Engineer: How does a binder cover a greasy patch ringed by charged side chains? That is the problem at this largely helical site on the pentacotripeptide-repeat region of a PRORP domain-containing protein from Brassiceae.

The target sequence: MINGFAIHGLASDAVDCFCRMREVGVKPSDVAYINLLTACSHVGMVEEGRKYFSQMVNVDGLKPRIEQYGCMVDLLGRSGLLEEAEQFIHNMHDARKRGDGETCG

The starting minibinder, with 83 residues: MKKKKKKKKKKKKKKKKKKIAKRILKIYEIIFDEIIERIQKVIKNPPGYSSREKLKRLLSLLSMFKGQRNRLKRVLKKLLKQQ

Structure prediction before any mutation:
Amino acid sequence: MINGFAIHGLASDAVDCFCRMREVGVKPSDVAYINLLTACSHVGMVEEGRKYFSQMVNVDGLKPRIEQYGCMVDLLGRSGLLEEAEQFIHNMHDARKRGDGETCG
Amino acid sequence: MKKKKKKKKKKKKKKKKKKIAKRILKIYEIIFDEIIERIQKVIKNPPGYSSREKLKRLLSLLSMFKGQRNRLKRVLKKLLKQQ
């Protein structure tokens, strides 16, 4: 009865839009994932956020940029999952040092 | 006494959480400040081929990162003040 997550509203709209994009065959961009992960952070959808981040890397083959790492750290940090948030911060720090995923040209 | 062992375990867990929070504040705040500063620099002096859509996206990202930094900083500082 009581689900601790506010699944309806903006997060549900973002998920529906994302699913529709995949159904039509449109490849999701890094911006699409930023929007999706931001929605997850808004409502505290930790498990969904983890799944979408993994999907971005493993299914769509996108290399995470500082923007997506920032969304995950915000989601996890606000949810009190500090050990996991720290892991994403280390990856964010490494990506920044290499210059990967920052602005192209 | 088993009461002592349980109290020690709880204190150890709280100490670990504070330790992680201190590390996060030290590194994460610096990274966010640098990201925000970089975005502001591009907005102030955009490349010659920058489009209106790219500038709108950068402004949105700036707002997002500022909000994330302020919220996380507040949460972590509150955690560190608690006993």

Analyst: The structures and binding effects are all computed, not measured, and may be mistaken. Two binder helices lie against the site. Each step changes binder residues in the parent, meaning the best design so far.

Engineer: Are isoleucine 20 to serine, isoleucine 31 to valine, leucine 61 to isoleucine and glutamine 68 to serine likely to harm binding?

Analyst: Yes, they are predicted to be harmful, and the variant has no reliable placement. In the parent, Ile20 rests on target Leu82, Glu83 and Glu86, and Ile31 on target Met92 and His93. Smaller side chains may leave those surfaces uncovered.

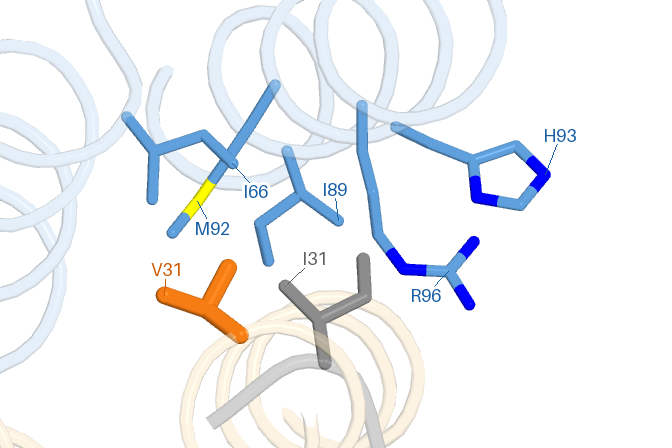
Isoleucine 31 to valine near target Met92 and His93, overlaid on the parent's pose, with the old side chain gray, the new orange and target residues blue. The close-ups each come from a single predicted structure, whose polar contacts are dashed; the text counts only contacts that most of the models share.

Engineer: Do isoleucine 20 to proline, phenylalanine 65 to isoleucine, arginine 71 to glutamine and leucine 76 to arginine compromise binding?

Analyst: Yes, predicted binding suffers, with no clear docking. Proline may disrupt the first helix, glutamine cannot keep Arg71's salt bridge to target Asp74, and Arg76 brings charge where leucine meets target Leu82.

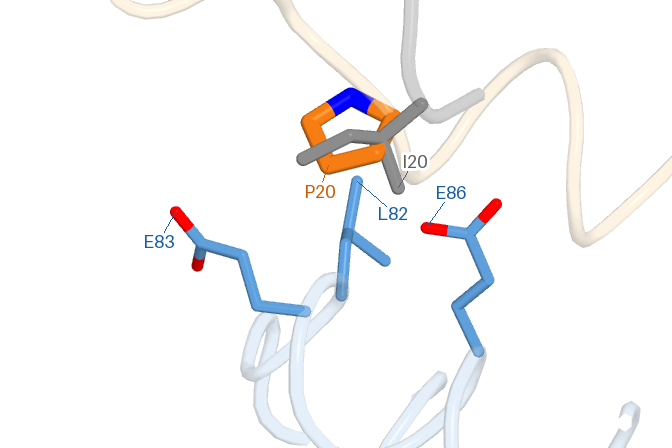
Isoleucine 20 to proline on the parent's pose, beside target Leu82, Glu83 and Glu86.

Engineer: With arginine 23 to glutamate and arginine 71 to tyrosine, is modelled binding tighter or looser?

Analyst: Looser, the predictions say. The parent's arginines pair with target Glu86 and Asp74 respectively. The new contacts are uncertain, but neither replacement is positive, and Glu23 could repel target Glu86.

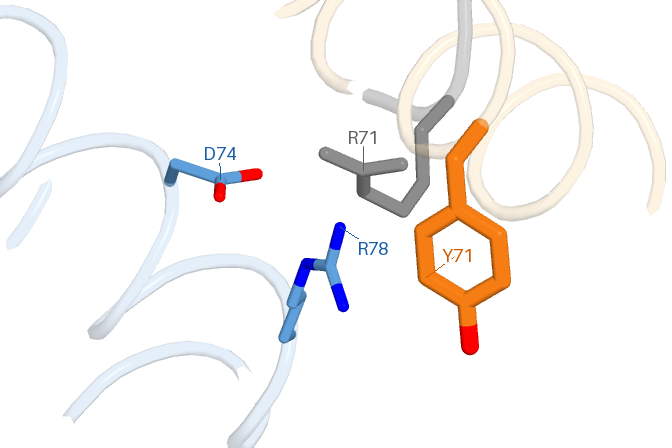
Arginine 71 to tyrosine beside target Asp74 and Arg78.

Engineer: Which is predicted to bind more tightly, the parent or a variant with lysine 16 to arginine, arginine 23 to histidine, isoleucine 31 to tyrosine and leucine 72 to isoleucine?

Analyst: The parent is expected to. The variant finds no convincing fit. Mostly neutral histidine is probably a poor partner for target Glu86, and tyrosine may crowd target Met92 and His93.

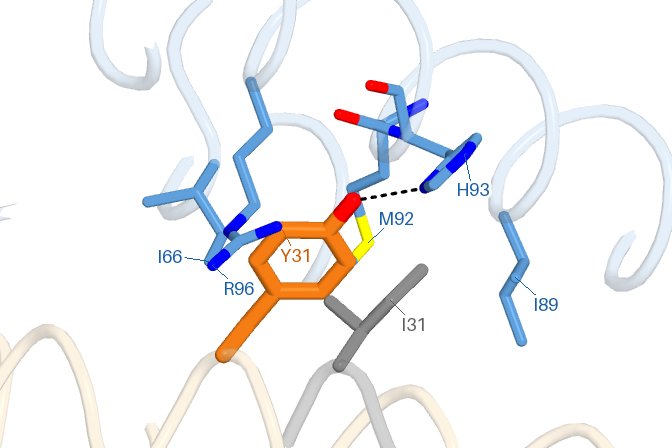
Isoleucine 31 to tyrosine near target Ile66, Met92 and His93.

Engineer: Can glutamine 68 to glutamate with arginine 71 to phenylalanine be regarded as beneficial?

Analyst: No, the pair is predicted to be detrimental, leaving the binder's position unresolved. Both original residues contact target Asp74, so adding an acid while removing a positive partner plausibly creates repulsion.

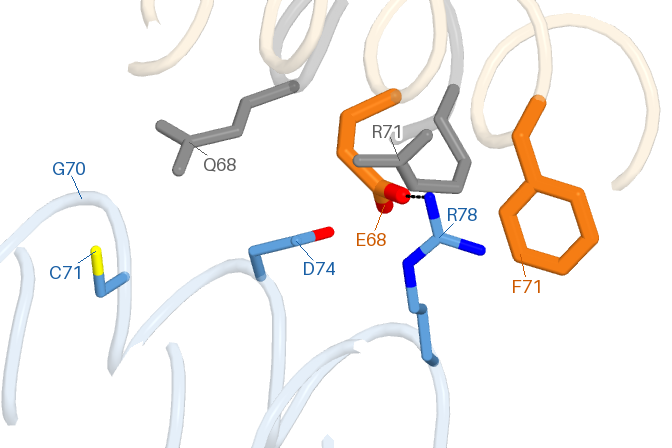
Glutamine 68 to glutamate and arginine 71 to phenylalanine near target Asp74 and Arg78.

Engineer: Is harm likely from tyrosine 28 to glutamate, isoleucine 31 to asparagine, leucine 61 to arginine and methionine 64 to tryptophan?

Analyst: Yes, harm is predicted, and no dependable complex emerges. The parent's Tyr28 covers target Val73 and Ile89, while its Ile31 covers target Met92. Polar replacements would be costly to bury there.

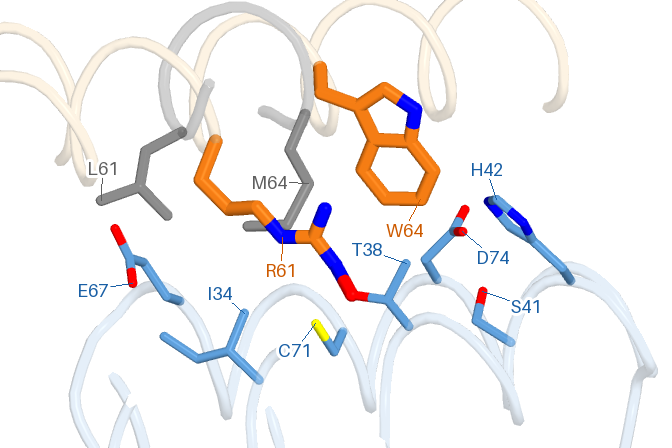
Methionine 64 to tryptophan and leucine 61 to arginine near target Ile34, Glu67 and Cys71.

Engineer: Do isoleucine 24 to leucine, arginine 57 to tyrosine, leucine 61 to phenylalanine and leucine 79 to alanine compromise binding?

Analyst: Yes, modelled binding weakens. The parent's Ile24 nestles among target Leu82, Glu86 and Ile89, where branching could matter, but without a trustworthy new arrangement the contacts don't explain the loss.

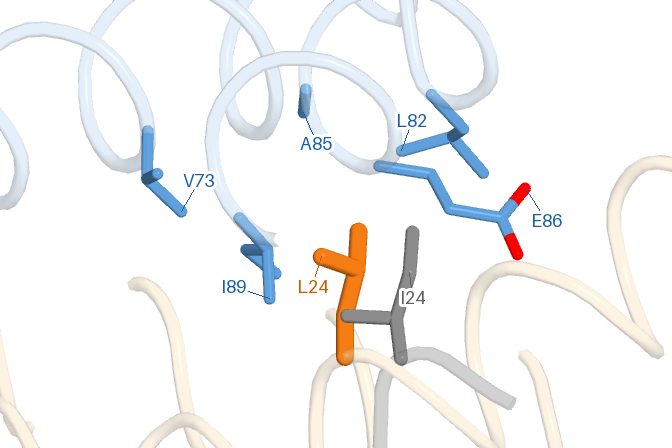
Isoleucine 24 to leucine among target Leu82, Ala85 and Ile89.

Engineer: Is phenylalanine 65 to isoleucine with arginine 71 to glutamate expected to tighten or loosen binding?

Analyst: It loosens predicted binding, and the docking becomes doubtful. The binder gives up a ring lying against target Ile66 and Glu67, and reverses the charge facing target Asp74. Either could hurt.

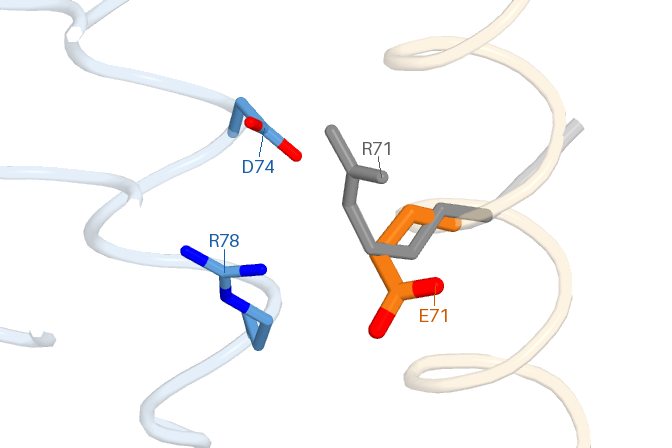
Arginine 71 to glutamate on the parent's pose, beside target Asp74 and Arg78.

Engineer: Compare isoleucine 20 to leucine plus glutamine 68 to lysine with the parent: which is expected to bind more tightly?

Analyst: The parent, by prediction. Leucine stays hydrophobic beside target Leu82, and lysine could in principle pair with target Asp74. Yet the variant cannot be placed reliably, and the cause is unclear.

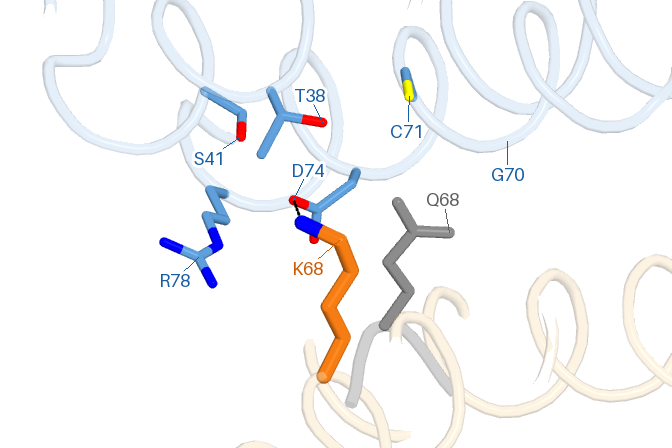
Glutamine 68 to lysine near target Cys71, Asp74 and Arg78.

Engineer: Can isoleucine 27 to phenylalanine with glutamate 34 to tyrosine be considered beneficial?

Analyst: Yes, the predicted benefit is large, and both changes enter the new parent. Where Ile27 touches just target Ile89, Phe27 reaches target Ile66, Tyr69, Gly70, Val73, Ile89 and Met92. Position 34 trades a salt bridge with target Arg96 for packing against target Ile66. The phenyl ring seems to fill a hydrophobic hollow, though neither change is tested alone.

The binder also shifts. Its Ile24 gains target Ala85 and its Phe65 gains target Cys71, while its Ile31 leaves target Met92 and its Arg71 no longer bridges to target Asp74.

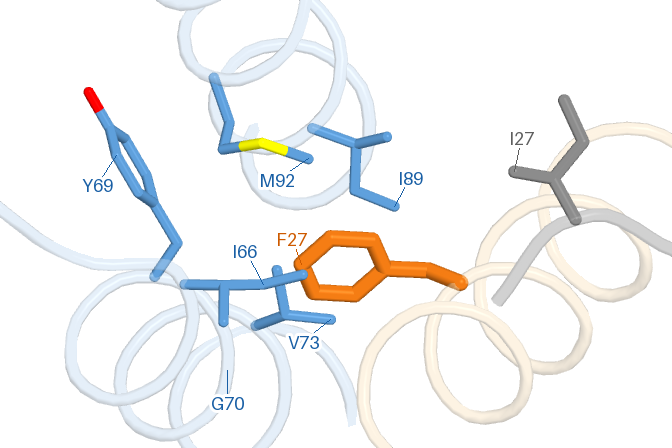
Isoleucine 27 to phenylalanine among target Ile66, Tyr69, Val73 and Ile89, with the old binder overlaid on the new pose.

Engineer: Are arginine 23 to tyrosine, arginine 38 to tryptophan, phenylalanine 65 to tryptophan and leucine 80 to histidine likely to be harmful?

Analyst: Yes, predicted binding falls sharply. Tyr23 hydrogen-bonds to target His90 and Trp65 reaches target Asp74, but the salt bridges from positions 23 and 38 to target Glu86 and Glu67 vanish. The binder moves, drawing Phe27 off target Ile66 and Tyr69. Those losses apparently outweigh the gains.

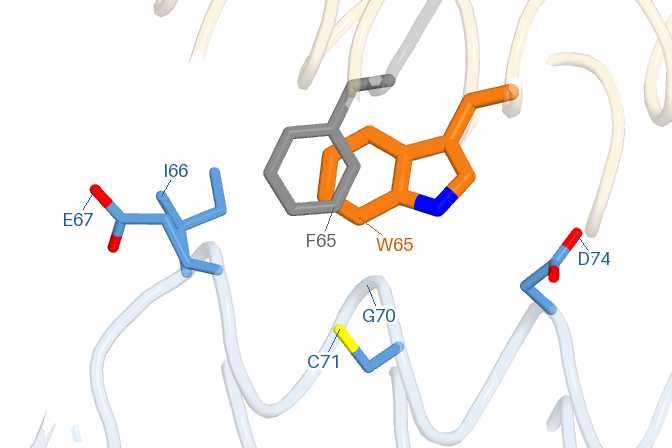
Phenylalanine 65 to tryptophan beside target Glu67, Gly70, Cys71 and Asp74.

Engineer: Do tyrosine 28 to lysine and arginine 38 to glutamine compromise binding?

Analyst: Yes, severely in the prediction, which offers no settled fit. The parent's Tyr28 hydrogen-bonds to the backbone of target Gly70, and its Arg38 pairs with target Glu67. Lysine may bury a charge, while glutamine cannot form that ion pair.

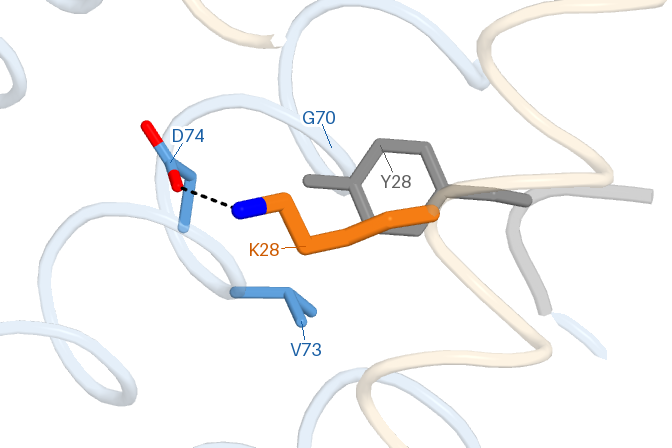
Tyrosine 28 to lysine near target Gly70, Val73 and Asp74.

Engineer: Is predicted binding tighter or looser with isoleucine 24 to leucine, phenylalanine 65 to lysine, arginine 71 to lysine and leucine 72 to glutamate?

Analyst: It is computed to be far looser, with uncertain geometry. The parent's Phe65 lies over target Glu67, Gly70 and Cys71, and its Leu72 against target Gly77 and Arg78. Glycines allow close packing, which would probably strip charged replacements of their water.

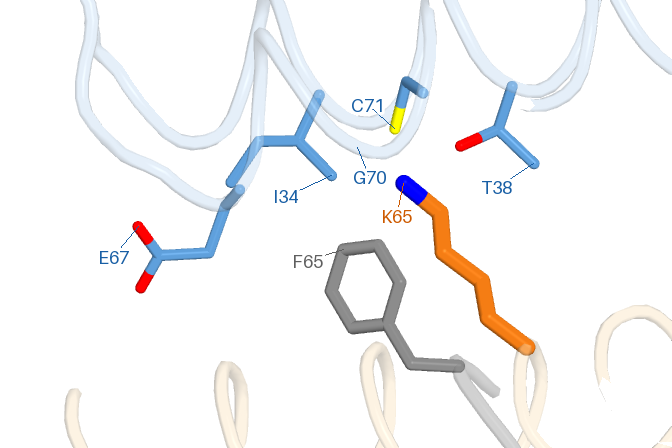
Phenylalanine 65 to lysine on the parent's pose, near target Glu67, Gly70 and Cys71.

Engineer: Between the parent and a variant with arginine 23 to asparagine and glutamine 68 to arginine, which is computed to bind more tightly?

Analyst: The parent, by a wide predicted margin. Arg68 gains a salt bridge to target Asp74 but sits near the positive target Arg78. Asn23 has only a hydrogen bond to target Glu86 in place of a salt bridge, and binder Tyr28 loses its bond to target Gly70. The new ion pair seems insufficient compensation.

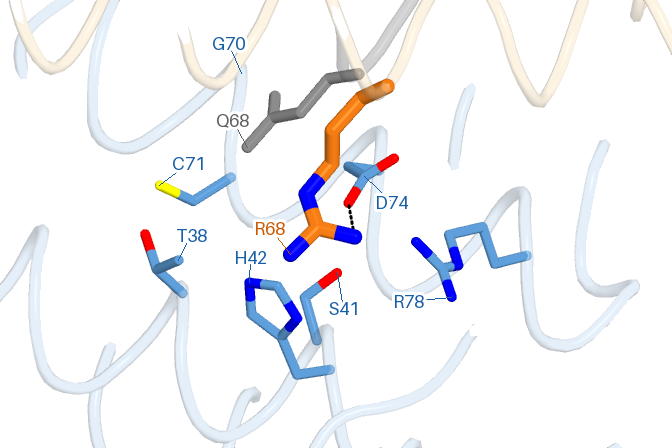
Glutamine 68 to arginine near target Gly70, Asp74 and Arg78.

Engineer: Can arginine 57 to isoleucine with glutamine 68 to asparagine count as beneficial?

Analyst: No, it is modelled as strongly detrimental. Position 57 only grazes the target either way. Asn68 adds hydrogen bonding to target Asp74, but the binder shifts, its Phe27 loses target Ile66 and Tyr69, and its Tyr28 switches from target Gly70 to Asp74. Polar gains may come at the expense of the rings' fit.

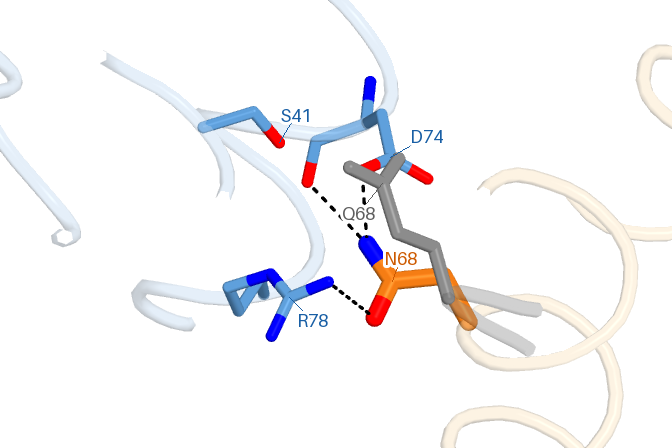
Glutamine 68 to asparagine near target Ser41, Asp74 and Arg78, with the old binder overlaid on the new pose.

Engineer: Are isoleucine 20 to valine and leucine 79 to isoleucine likely to do harm?

Analyst: Yes, a large loss is predicted. Val20 keeps target Leu82 and Glu86 but no longer reaches target Glu83, while position 79 still just brushes target Gly80. Such small differences hardly explain the size of the drop.

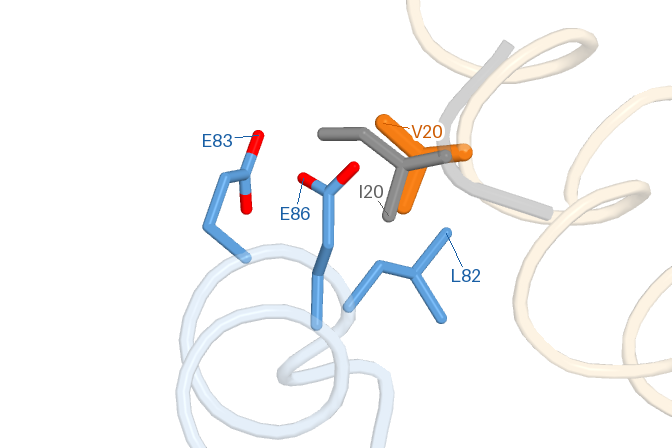
Isoleucine 20 to valine beside target Leu82, Glu83 and Glu86.

Engineer: Do isoleucine 20 to lysine, isoleucine 24 to tyrosine, leucine 61 to tyrosine and glutamine 68 to aspartate compromise binding?

Analyst: Yes, expected binding is much weaker, with no credible docking. Tyrosine may be too large for Ile24's place against target Leu82 and Ala85, Lys20 adds charge nearby, and Asp68 could repel target Asp74.

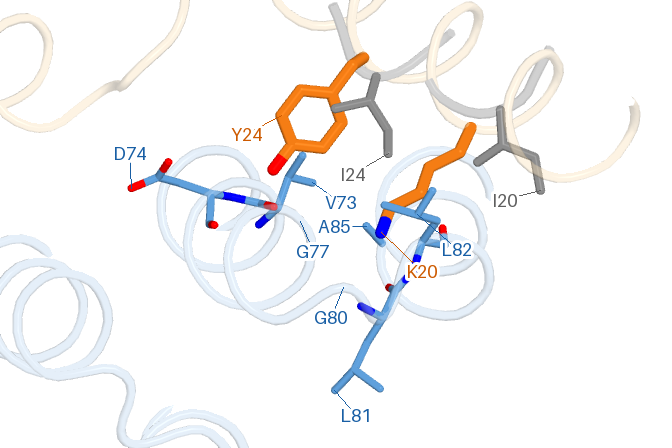
Isoleucine 24 to tyrosine and isoleucine 20 to lysine on the parent's pose, near target Val73, Leu82 and Ala85.

Engineer: With lysine 17 to leucine, arginine 23 to lysine, aspartate 33 to asparagine and leucine 76 to phenylalanine, is modelled binding tighter or looser?

Analyst: Tighter, according to the prediction, so all four carry forward. Leu17 and Phe76 keep their predecessors' contact with target Leu82 and add target Glu83 and Gly77 respectively. Lys23 preserves the salt bridge to target Glu86, and position 33 still makes no lasting contact. Fuller burial of target Leu82 is a plausible reason, but no change is isolated.

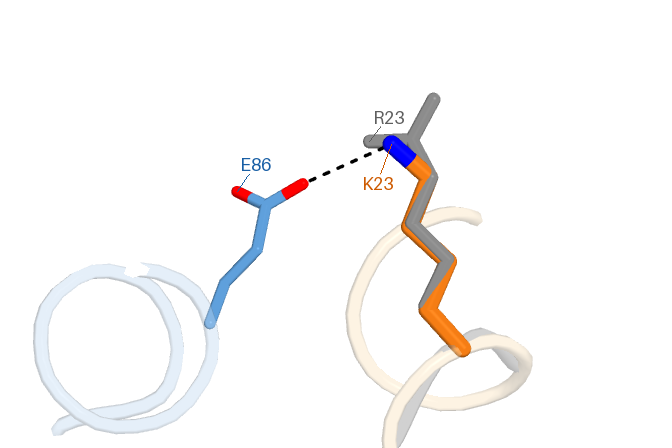
Arginine 23 to lysine beside target Glu86.

Engineer: Which design is best overall?

Analyst: That one, which is predicted to bind far better than the start. It combines Phe27 and Tyr34 with Leu17, Lys23, Asn33 and Phe76.

Its sequence: MKKKKKKKKKKKKKKKLKKIAKKILKFYEIIFNYIIERIQKVIKNPPGYSSREKLKRLLSLLSMFKGQRNRLKRVFKKLLKQQ

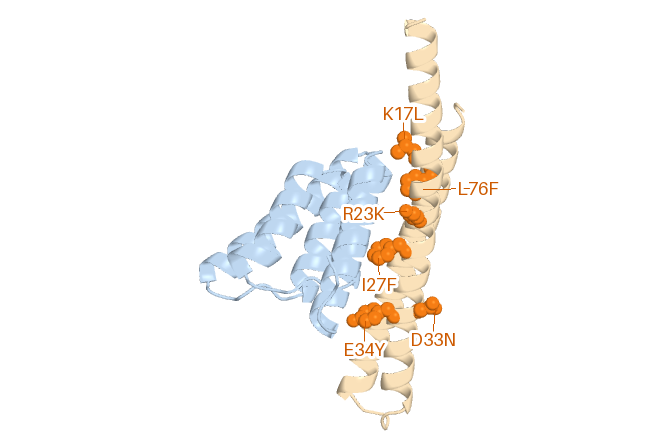
The final complex, with the target pale blue, the binder pale orange and side chains that differ from the start as orange spheres.

Engineer: What does this target want from a binder?

Analyst: The predictions favor an aromatic center: binder Phe27 among target Ile66, Tyr69, Val73, Ile89 and Met92, Tyr34 on target Ile66, Tyr28 bonding to the target backbone, and Phe65 over target Gly70 and Cys71. Binder Leu17, Ile20, Ile24 and Phe76 give target Leu82 a hydrophobic surround, while binder Leu72 covers target Gly77. At the edges, positive side chains at 23 and 38 meet target Glu86 and Glu67.

They favor keeping glutamine at 68, beside target Asp74, and disfavor variants that put charges on the packing face, shorten Ile20 or gain polar contacts while unseating Phe27. Because the changes all come in groups, each preference at a single position remains an inference.